Antibody variants against UPF0102 protein HKN26_04620

The target is UPF0102 protein HKN26_04620 from Acidimicrobiia.

Target sequence: MLQHPPSPETAHAPHRHNQRLGEWGEGRAVRWYRKRGYRILDRNWRSGRHGELDLVVERRGTVVFAEVKTRTSTRYGQPIEAVTEAKAHRIRRLGARWLRAHAVYARSVRYDVVAIVGPRLEVHEDVF

Starting antibody Fv, numbered sequentially along each chain: VH: EVQLVQSGAEVKKPGESLKISCKGSGYTFTRYPIGWVRQMPGKGLEWMGIINPKLSLIRYSPSFQGQVTISADKSITTAYLQWSSLKASDTAMYYCARDGDNSTPGVLYLWGQGTLVTVSS VL: DIVMTQTPLSSPVTLGQPASISCRSSQSLDDGYGSQRLSWLQQRPGQPPRLLIYEASNRASGVPDRFSGSGAGTDFTLKISRVEAEDVGVYYCMQNLPYPITFGGGTKVEIK

Predicted complex (target, then binder):
Amino acid sequence: MLQHPPSPETAHAPHRHNQRLGEWGEGRAVRWYRKRGYRILDRNWRSGRHGELDLVVERRGTVVFAEVKTRTSTRYGQPIEAVTEAKAHRIRRLGARWLRAHAVYARSVRYDVVAIVGPRLEVHEDVF
Amino acid sequence: EVQLVQSGAEVKKPGESLKISCKGSGYTFTRYPIGWVRQMPGKGLEWMGIINPKLSLIRYSPSFQGQVTISADKSITTAYLQWSSLKASDTAMYYCARDGDNSTPGVLYLWGQGTLVTVSS
Amino acid sequence: DIVMTQTPLSSPVTLGQPASISCRSSQSLDDGYGSQRLSWLQQRPGQPPRLLIYEASNRASGVPDRFSGSGAGTDFTLKISRVEAEDVGVYYCMQNLPYPITFGGGTKVEIK
């Protein structure tokens, strides 16, 4: 069995572990949407200091801006934190900027949250 | 150096086809849409349409829908504007412009030098 | 389509004096997220257009500070605090809120 040991940076750097966890979670979200016929239009798009969109996908003219939230586990089934109204407003603004920056016409727009806790993935569609 | 370089001036007759080019260099071509703008002699600016090369998505101004074809070739970082049958009223300067940068989407930030198209019998 | 109306059509200006150009849109250019989707372009004789101002008031890189933009909603102004010989040309406002993108008719600035 061939197994590379974790790098010292990965094993001993909590912010790098969280970055890798976020990247792993986004990959799972991408696969979930692809299996359901969505195209992946963008990932981790930044608009200067205005913030970042985690995932942009599209199906049948509906453009979806998905926020991906990942944790390793919760033993007592604690819910993943809801997107605050302030964050929801920022994501809607970023979505409008993304559509303009890419010259994309959306017949409709949707905002999803992908909640990942360990092996479990749940997609909460149209939640803000 | 970040730039858009357009193909040279064209002299054509009505009914002929034409394809002019806009080559982007010094940046990641697929990151930014490319728009086309017409300027008729002595007149103002008219937005013709835009292409997103990454997504192969094209949007035309209603005034130009069906009148021209916008396309791109990612492998040579080039956008195109094309007529199947030119008219004398197509005589104009044609500009390509890169739409936006990472902080200013939807502005025509970087402009090509222009391609003069003259159509006369 | 949003109609953009510029005044004046021609602005002859004494060298060193200010110039002011107005642009009025047929609909508000406020995007609802704190941005006015209005830009100003300069076209010097024989040259392509150049971005001067974006989002109503922000100077593009390399634009001298004698150029300033202001306004909101439907009424916008470009000012040149002291006109220089290199400022001769045609100035256009441009909206980029809904497609299609539309331009004002242009204002010719020239030295008298």

All structures and effects on binding described here come from computation, not experiment.

What happens with light-chain Leu97Trp, in CDR-L3?

The modelled interface deteriorates sharply, and the starting design remains the running best. The leucine's backbone hydrogen-bonds to target Arg100, whereas the variant cannot be placed reliably on the target. The bulky tryptophan may distort the loop.

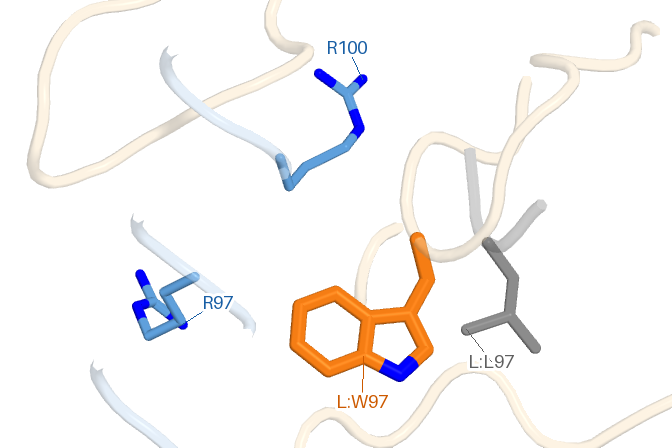
Light-chain Leu97Trp is shown with target Arg97 and Arg100, with the old side chain in gray, the new one in orange and target residues in blue. Each close-up shows one of several predicted models, with close polar atoms joined by dashes; the text follows the consensus of the predictions, so the two can differ.

How does light-chain Tyr33Phe, in CDR-L1, fare?

It brings a large deterioration and is dropped. The tyrosine rests against target His89, Arg92, Arg93 and Ala96, and its backbone hydrogen-bonds to Arg93. Phenylalanine lacks only the hydroxyl, yet no dependable complex emerges, which these contacts do not explain.

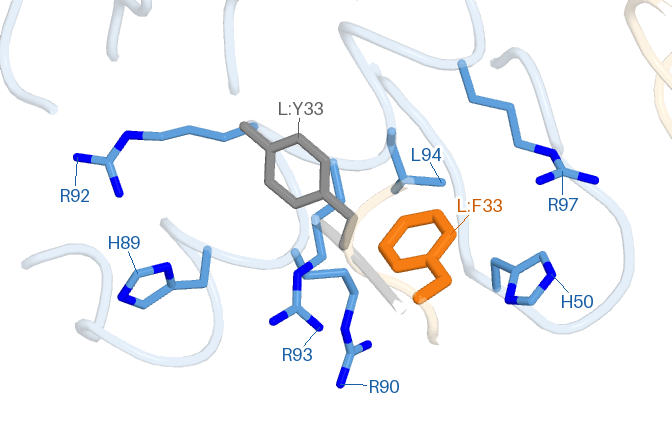
Light-chain Tyr33Phe is shown among target residues including His89, Arg92 and Arg93.

What does heavy-chain Ser103Asp do in CDR-H3?

The modelled interface improves, making this the running best. Aspartate keeps the serine's backbone hydrogen bond to target Arg97 and adds one to the backbone of target Gly48. Elsewhere, heavy-chain Leu55 gains a backbone hydrogen bond to target Arg39, and heavy-chain Asn102 settles against target Arg46. A carboxylate, a good hydrogen-bond acceptor, plausibly anchors the loop on this arginine-rich surface.

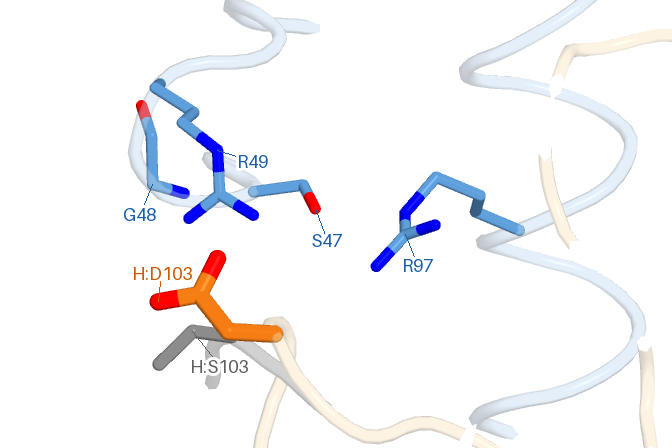
Heavy-chain Ser103Asp appears with target Ser47, Gly48, Arg49 and Arg97.

What if light-chain Asp31Ile and Tyr33Phe are made together in CDR-L1?

The modelled interface deteriorates greatly, and neither change is kept. Beforehand, Asp31 has no lasting contact with the target, while Tyr33 lies against target His89, Arg92, Arg93 and Ala96. The variant's placement is too uncertain to give contacts. Tyr33Phe was damaging alone, so this trial says little about isoleucine.

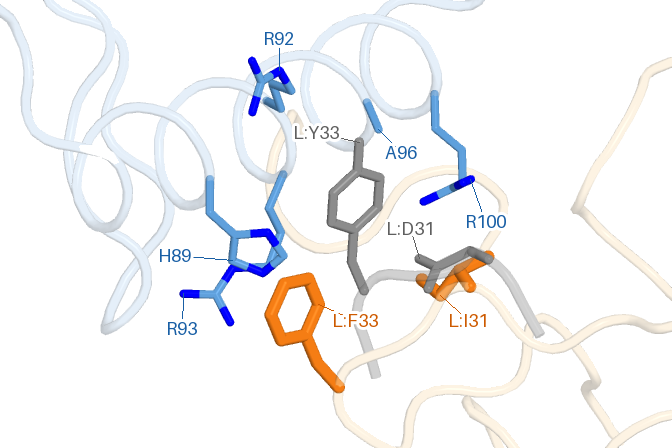
Light-chain Asp31Ile and Tyr33Phe are laid onto the earlier design's pose, near target His89, Arg92, Arg93, Ala96 and Arg100.

What follows from light-chain Arg37Gly, also in CDR-L1?

A steep deterioration follows, leaving the running best as it is. The arginine sits near the like charges of target Arg97 and Arg100, but also leans on Arg100. With glycine, no trustworthy arrangement is found. Losing the whole side chain may sacrifice packing and loosen the loop.

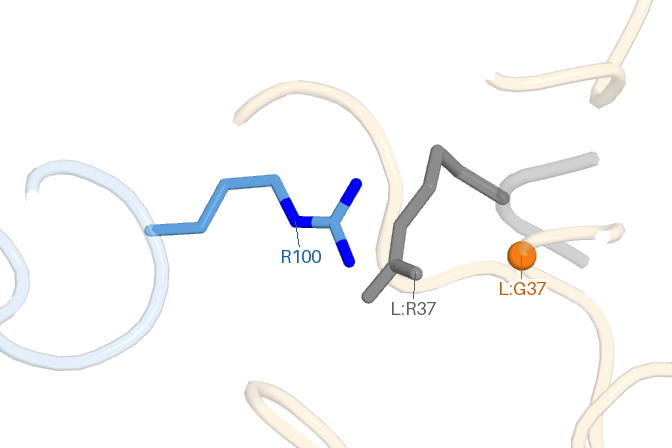
Light-chain Arg37Gly is drawn beside target Arg100.

How do heavy-chain Arg59Phe, in CDR-H2, and Asn102Tyr, in CDR-H3, work as a pair?

The modelled interface deteriorates severely, so both are discarded. Arg59 contacts target Tyr105, and Asn102 fits along target Trp45, Arg46 and Ser47, hydrogen-bonding to each. The variant has no reliable docked structure. Tyrosine may be too large for that polar network, but the trial cannot separate the changes.

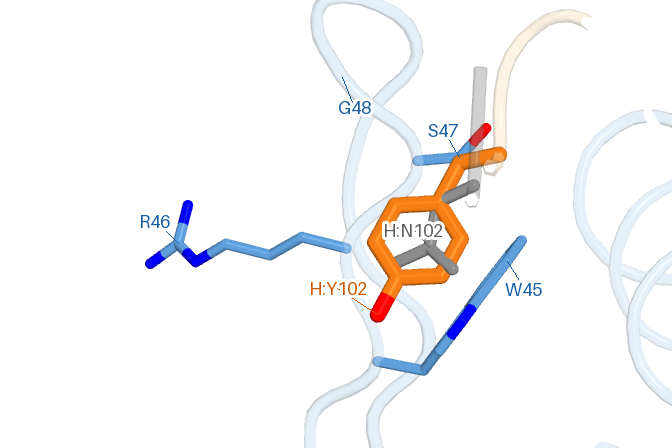
Heavy-chain Asn102Tyr is shown with target Trp45, Arg46, Ser47 and Gly48.

What is the effect of light-chain Glu55Arg, in CDR-L2?

The deterioration is large, and glutamate stays. It forms a salt bridge with target Arg97, while the arginine variant cannot be positioned with any certainty. Reversing the charge probably turns attraction into repulsion.

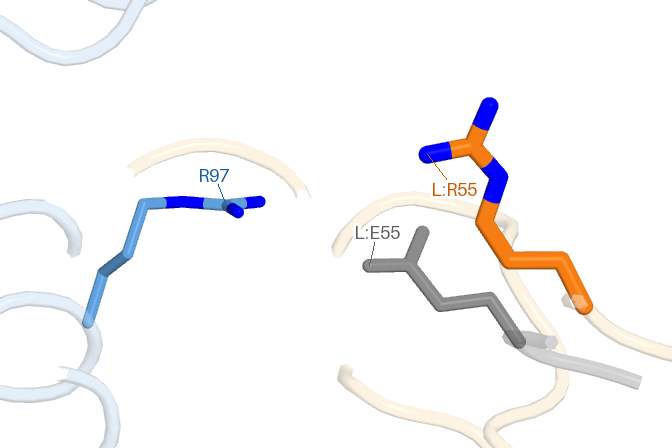
Light-chain Glu55Arg appears beside target Arg97.

What comes of light-chain Arg37Val?

The modelled interface improves, and valine joins the running best. It preserves the packing against target Arg100 without placing a positive charge near that residue or target Arg97. Taken with the glycine trial, this suggests that removing the charge helps provided a side chain still fills the space.

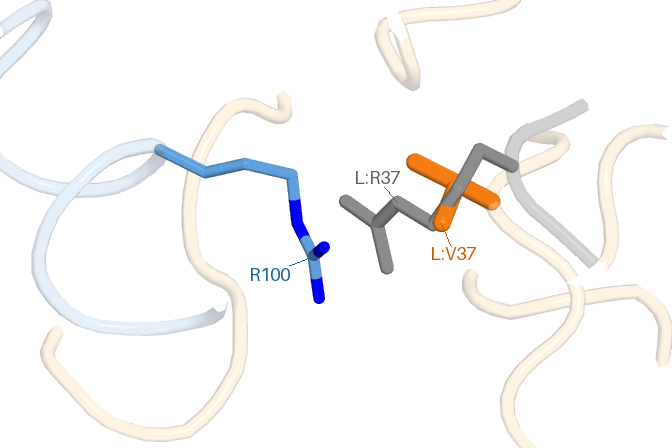
Light-chain Arg37Val is shown next to target Arg100.

What happens when heavy-chain Thr104Met, in CDR-H3, accompanies light-chain Ser35Asp, in CDR-L1?

Together they improve the modelled interface, and both are carried forward. Methionine, like threonine before it, only grazes target Arg97. The serine also just brushes Arg97, but aspartate forms salt bridges with target Arg93, Arg97 and Arg100. Light-chain Tyr33 loses touch with target His89. The salt bridges offer a plausible explanation, although neither change is tested alone.

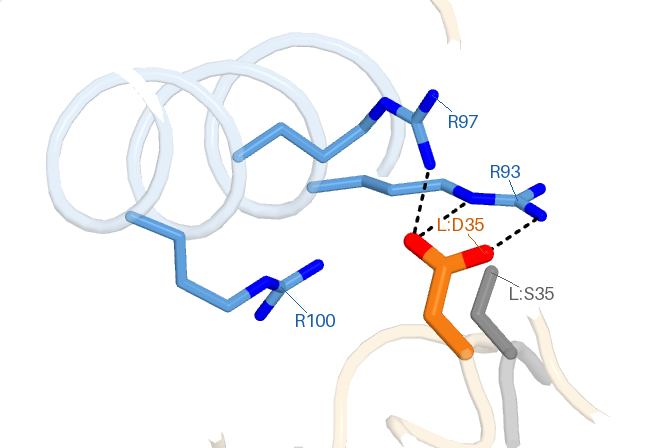
Light-chain Ser35Asp is drawn with target Arg93, Arg97 and Arg100.

How does the design respond to heavy-chain Asn102Asp with light-chain Val37Glu?

Its modelled interface deteriorates, and the running best stands. Aspartate still touches target Arg46 and Ser47 and keeps the backbone hydrogen bond to Ser47, but loses the contact with target Trp45 and the bond to Arg46's backbone. Glutamate retains valine's packing on target Arg100 and adds a salt bridge, while light-chain Asp35 loses its own bridge to that arginine. Light-chain Tyr33 regains target His89, and light-chain Tyr99 hydrogen-bonds to the Arg100 backbone. The pair seems to trade one salt bridge for another while thinning the CDR-H3 network, though either change could be responsible.

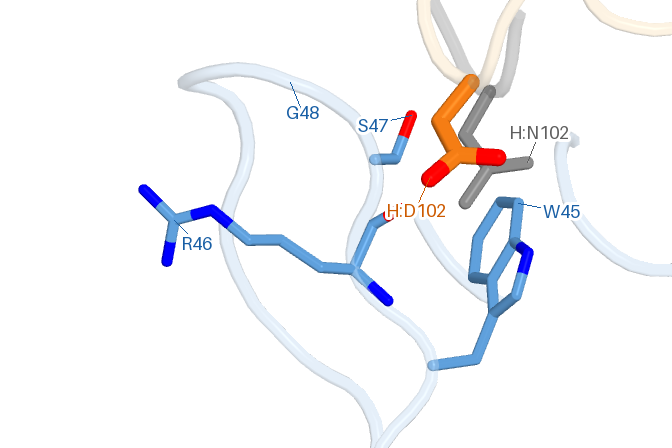
Heavy-chain Asn102Asp appears with target Trp45, Arg46, Ser47 and Gly48.

What does heavy-chain Leu55Phe do in CDR-H2?

The modelled interface comes out about level, so leucine is retained. Phenylalanine keeps the contact with target Leu41 and also reaches target Trp98, His102 and Val104, but the backbone hydrogen bond to target Arg39 disappears. The gain and loss may cancel.

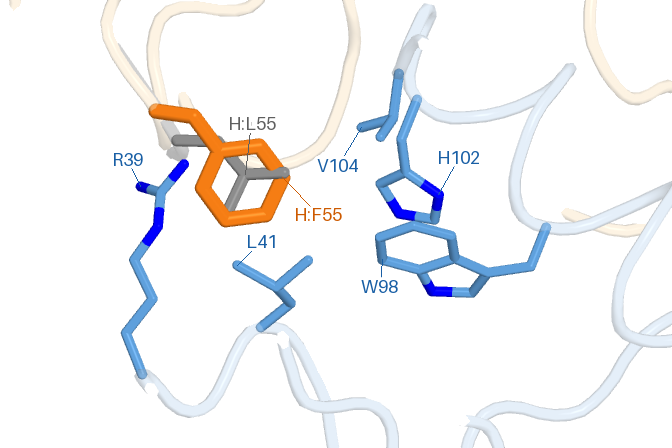
Heavy-chain Leu55Phe is shown with target Arg39, Leu41, Trp98, His102 and Val104.

And heavy-chain Leu55Val?

Here the modelled interface deteriorates, and leucine again stays. Valine holds the backbone hydrogen bond to target Arg39 but no longer meets target Leu41. It is probably too short for the hydrophobic contact that leucine and phenylalanine both make.

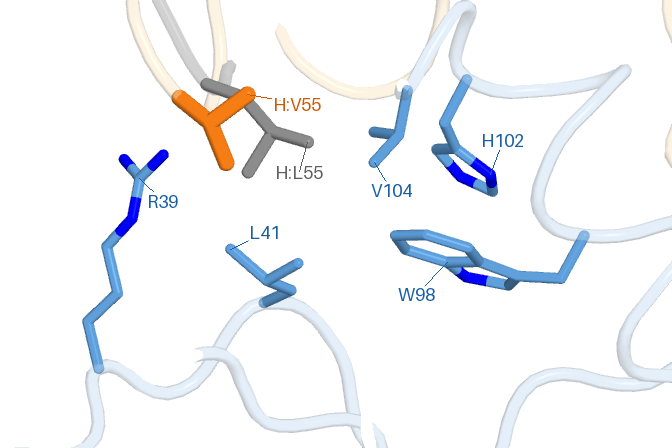
Heavy-chain Leu55Val is drawn with target Arg39, Leu41, Trp98, His102 and Val104.

How does heavy-chain Gly106Asp, in CDR-H3, turn out?

The modelled interface deteriorates, and the change is set aside. Glycine scarcely meets target Arg100 and Ala101, whereas aspartate presses against Arg100 and forms a salt bridge with it. These gains do not explain the outcome. Perhaps the loop needs glycine's backbone freedom.

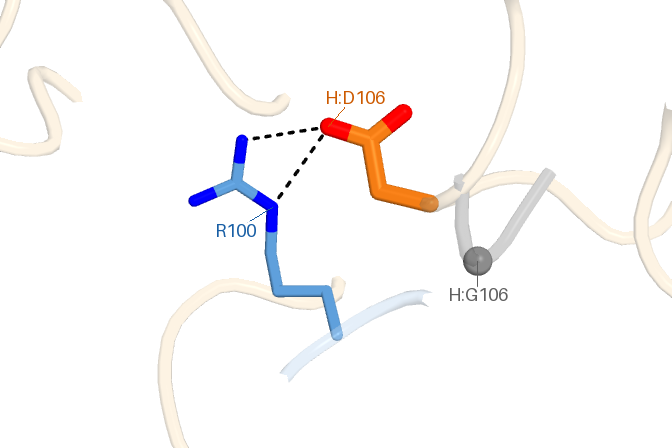
Heavy-chain Gly106Asp appears next to target Arg100.

What results from light-chain Tyr33Asn?

The modelled interface holds roughly steady, and the running best keeps tyrosine. Asparagine maintains contact with target Arg92 and Arg93 but gives up target Ala96. The ring therefore seems dispensable. Polarity might distinguish both residues from phenylalanine, although that change was made in earlier designs.

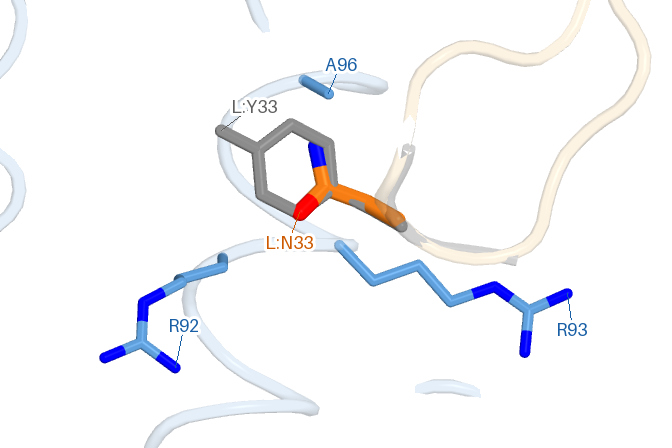
Light-chain Tyr33Asn is shown with target Arg92, Arg93 and Ala96.

What about heavy-chain Asn52His, in CDR-H2?

The modelled interface deteriorates, so asparagine remains. Its hydrogen bond to the backbone of target His102 gives way to simple packing, and heavy-chain Lys54 loses its salt bridge with target Asp42. The larger side chain may push this loop out of alignment.

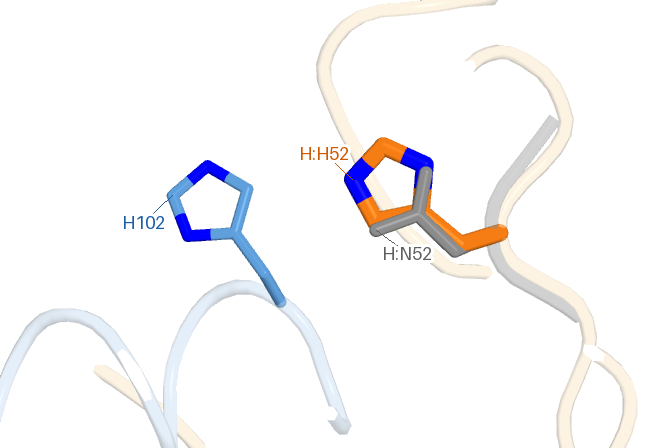
Heavy-chain Asn52His is drawn beside target His102.

Which design is best overall?

It carries heavy-chain Ser103Asp and Thr104Met with light-chain Ser35Asp and Arg37Val. Its interface is modelled with confidence and is predicted to be far better than the starting one.

Final sequence: VH: EVQLVQSGAEVKKPGESLKISCKGSGYTFTRYPIGWVRQMPGKGLEWMGIINPKLSLIRYSPSFQGQVTISADKSITTAYLQWSSLKASDTAMYYCARDGDNDMPGVLYLWGQGTLVTVSS VL: DIVMTQTPLSSPVTLGQPASISCRSSQSLDDGYGDQVLSWLQQRPGQPPRLLIYEASNRASGVPDRFSGSGAGTDFTLKISRVEAEDVGVYYCMQNLPYPITFGGGTKVEIK

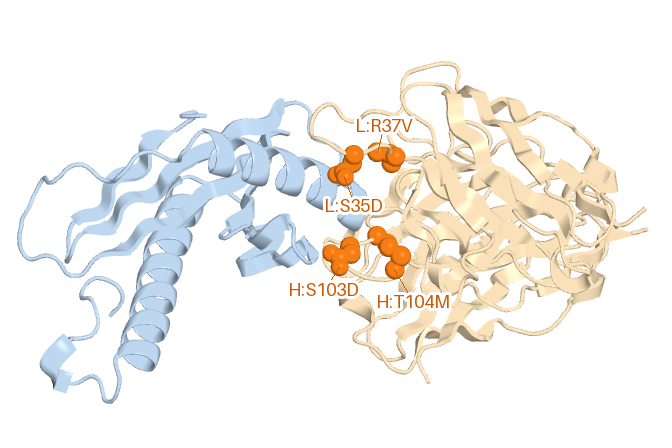
The whole final complex shows the target in pale blue, the binder in pale orange and the side chains that differ from the start as orange spheres.

What does this target want from a binder?

The predictions favor well-placed acidic side chains facing the target's helical Arg93, Arg97 and Arg100. In the final design, light-chain Asp35 pairs with these arginines, light-chain Asp31 with Arg100 and light-chain Glu55 with Arg97. Uncharged packing complements them, from light-chain Val37 and heavy-chain Pro105, while light-chain position 33 accepts tyrosine or asparagine.

Along target Trp45 to Gly48, the models favor the compact hydrogen-bonding side chains of heavy-chain Asn102 and Asp103. In heavy-chain CDR-H2, they favor Asn52 bonding to the backbone of target His102, Lys54 pairing with target Asp42, and a hydrophobic residue at position 55 long enough to reach target Leu41. Heavy-chain Pro33, Ile50 and Arg59 and light-chain Tyr99 pack against the stretch from target Ala101 to Tyr105.

In the light chain, the predictions disfavor arginine at 37 or 55, glycine at 37, phenylalanine at 33 and tryptophan at 97. In the heavy chain, they disfavor histidine at 52, valine at 55 and aspartate at 106. Even on this arginine-rich surface, an added salt bridge does not always improve the modelled interface.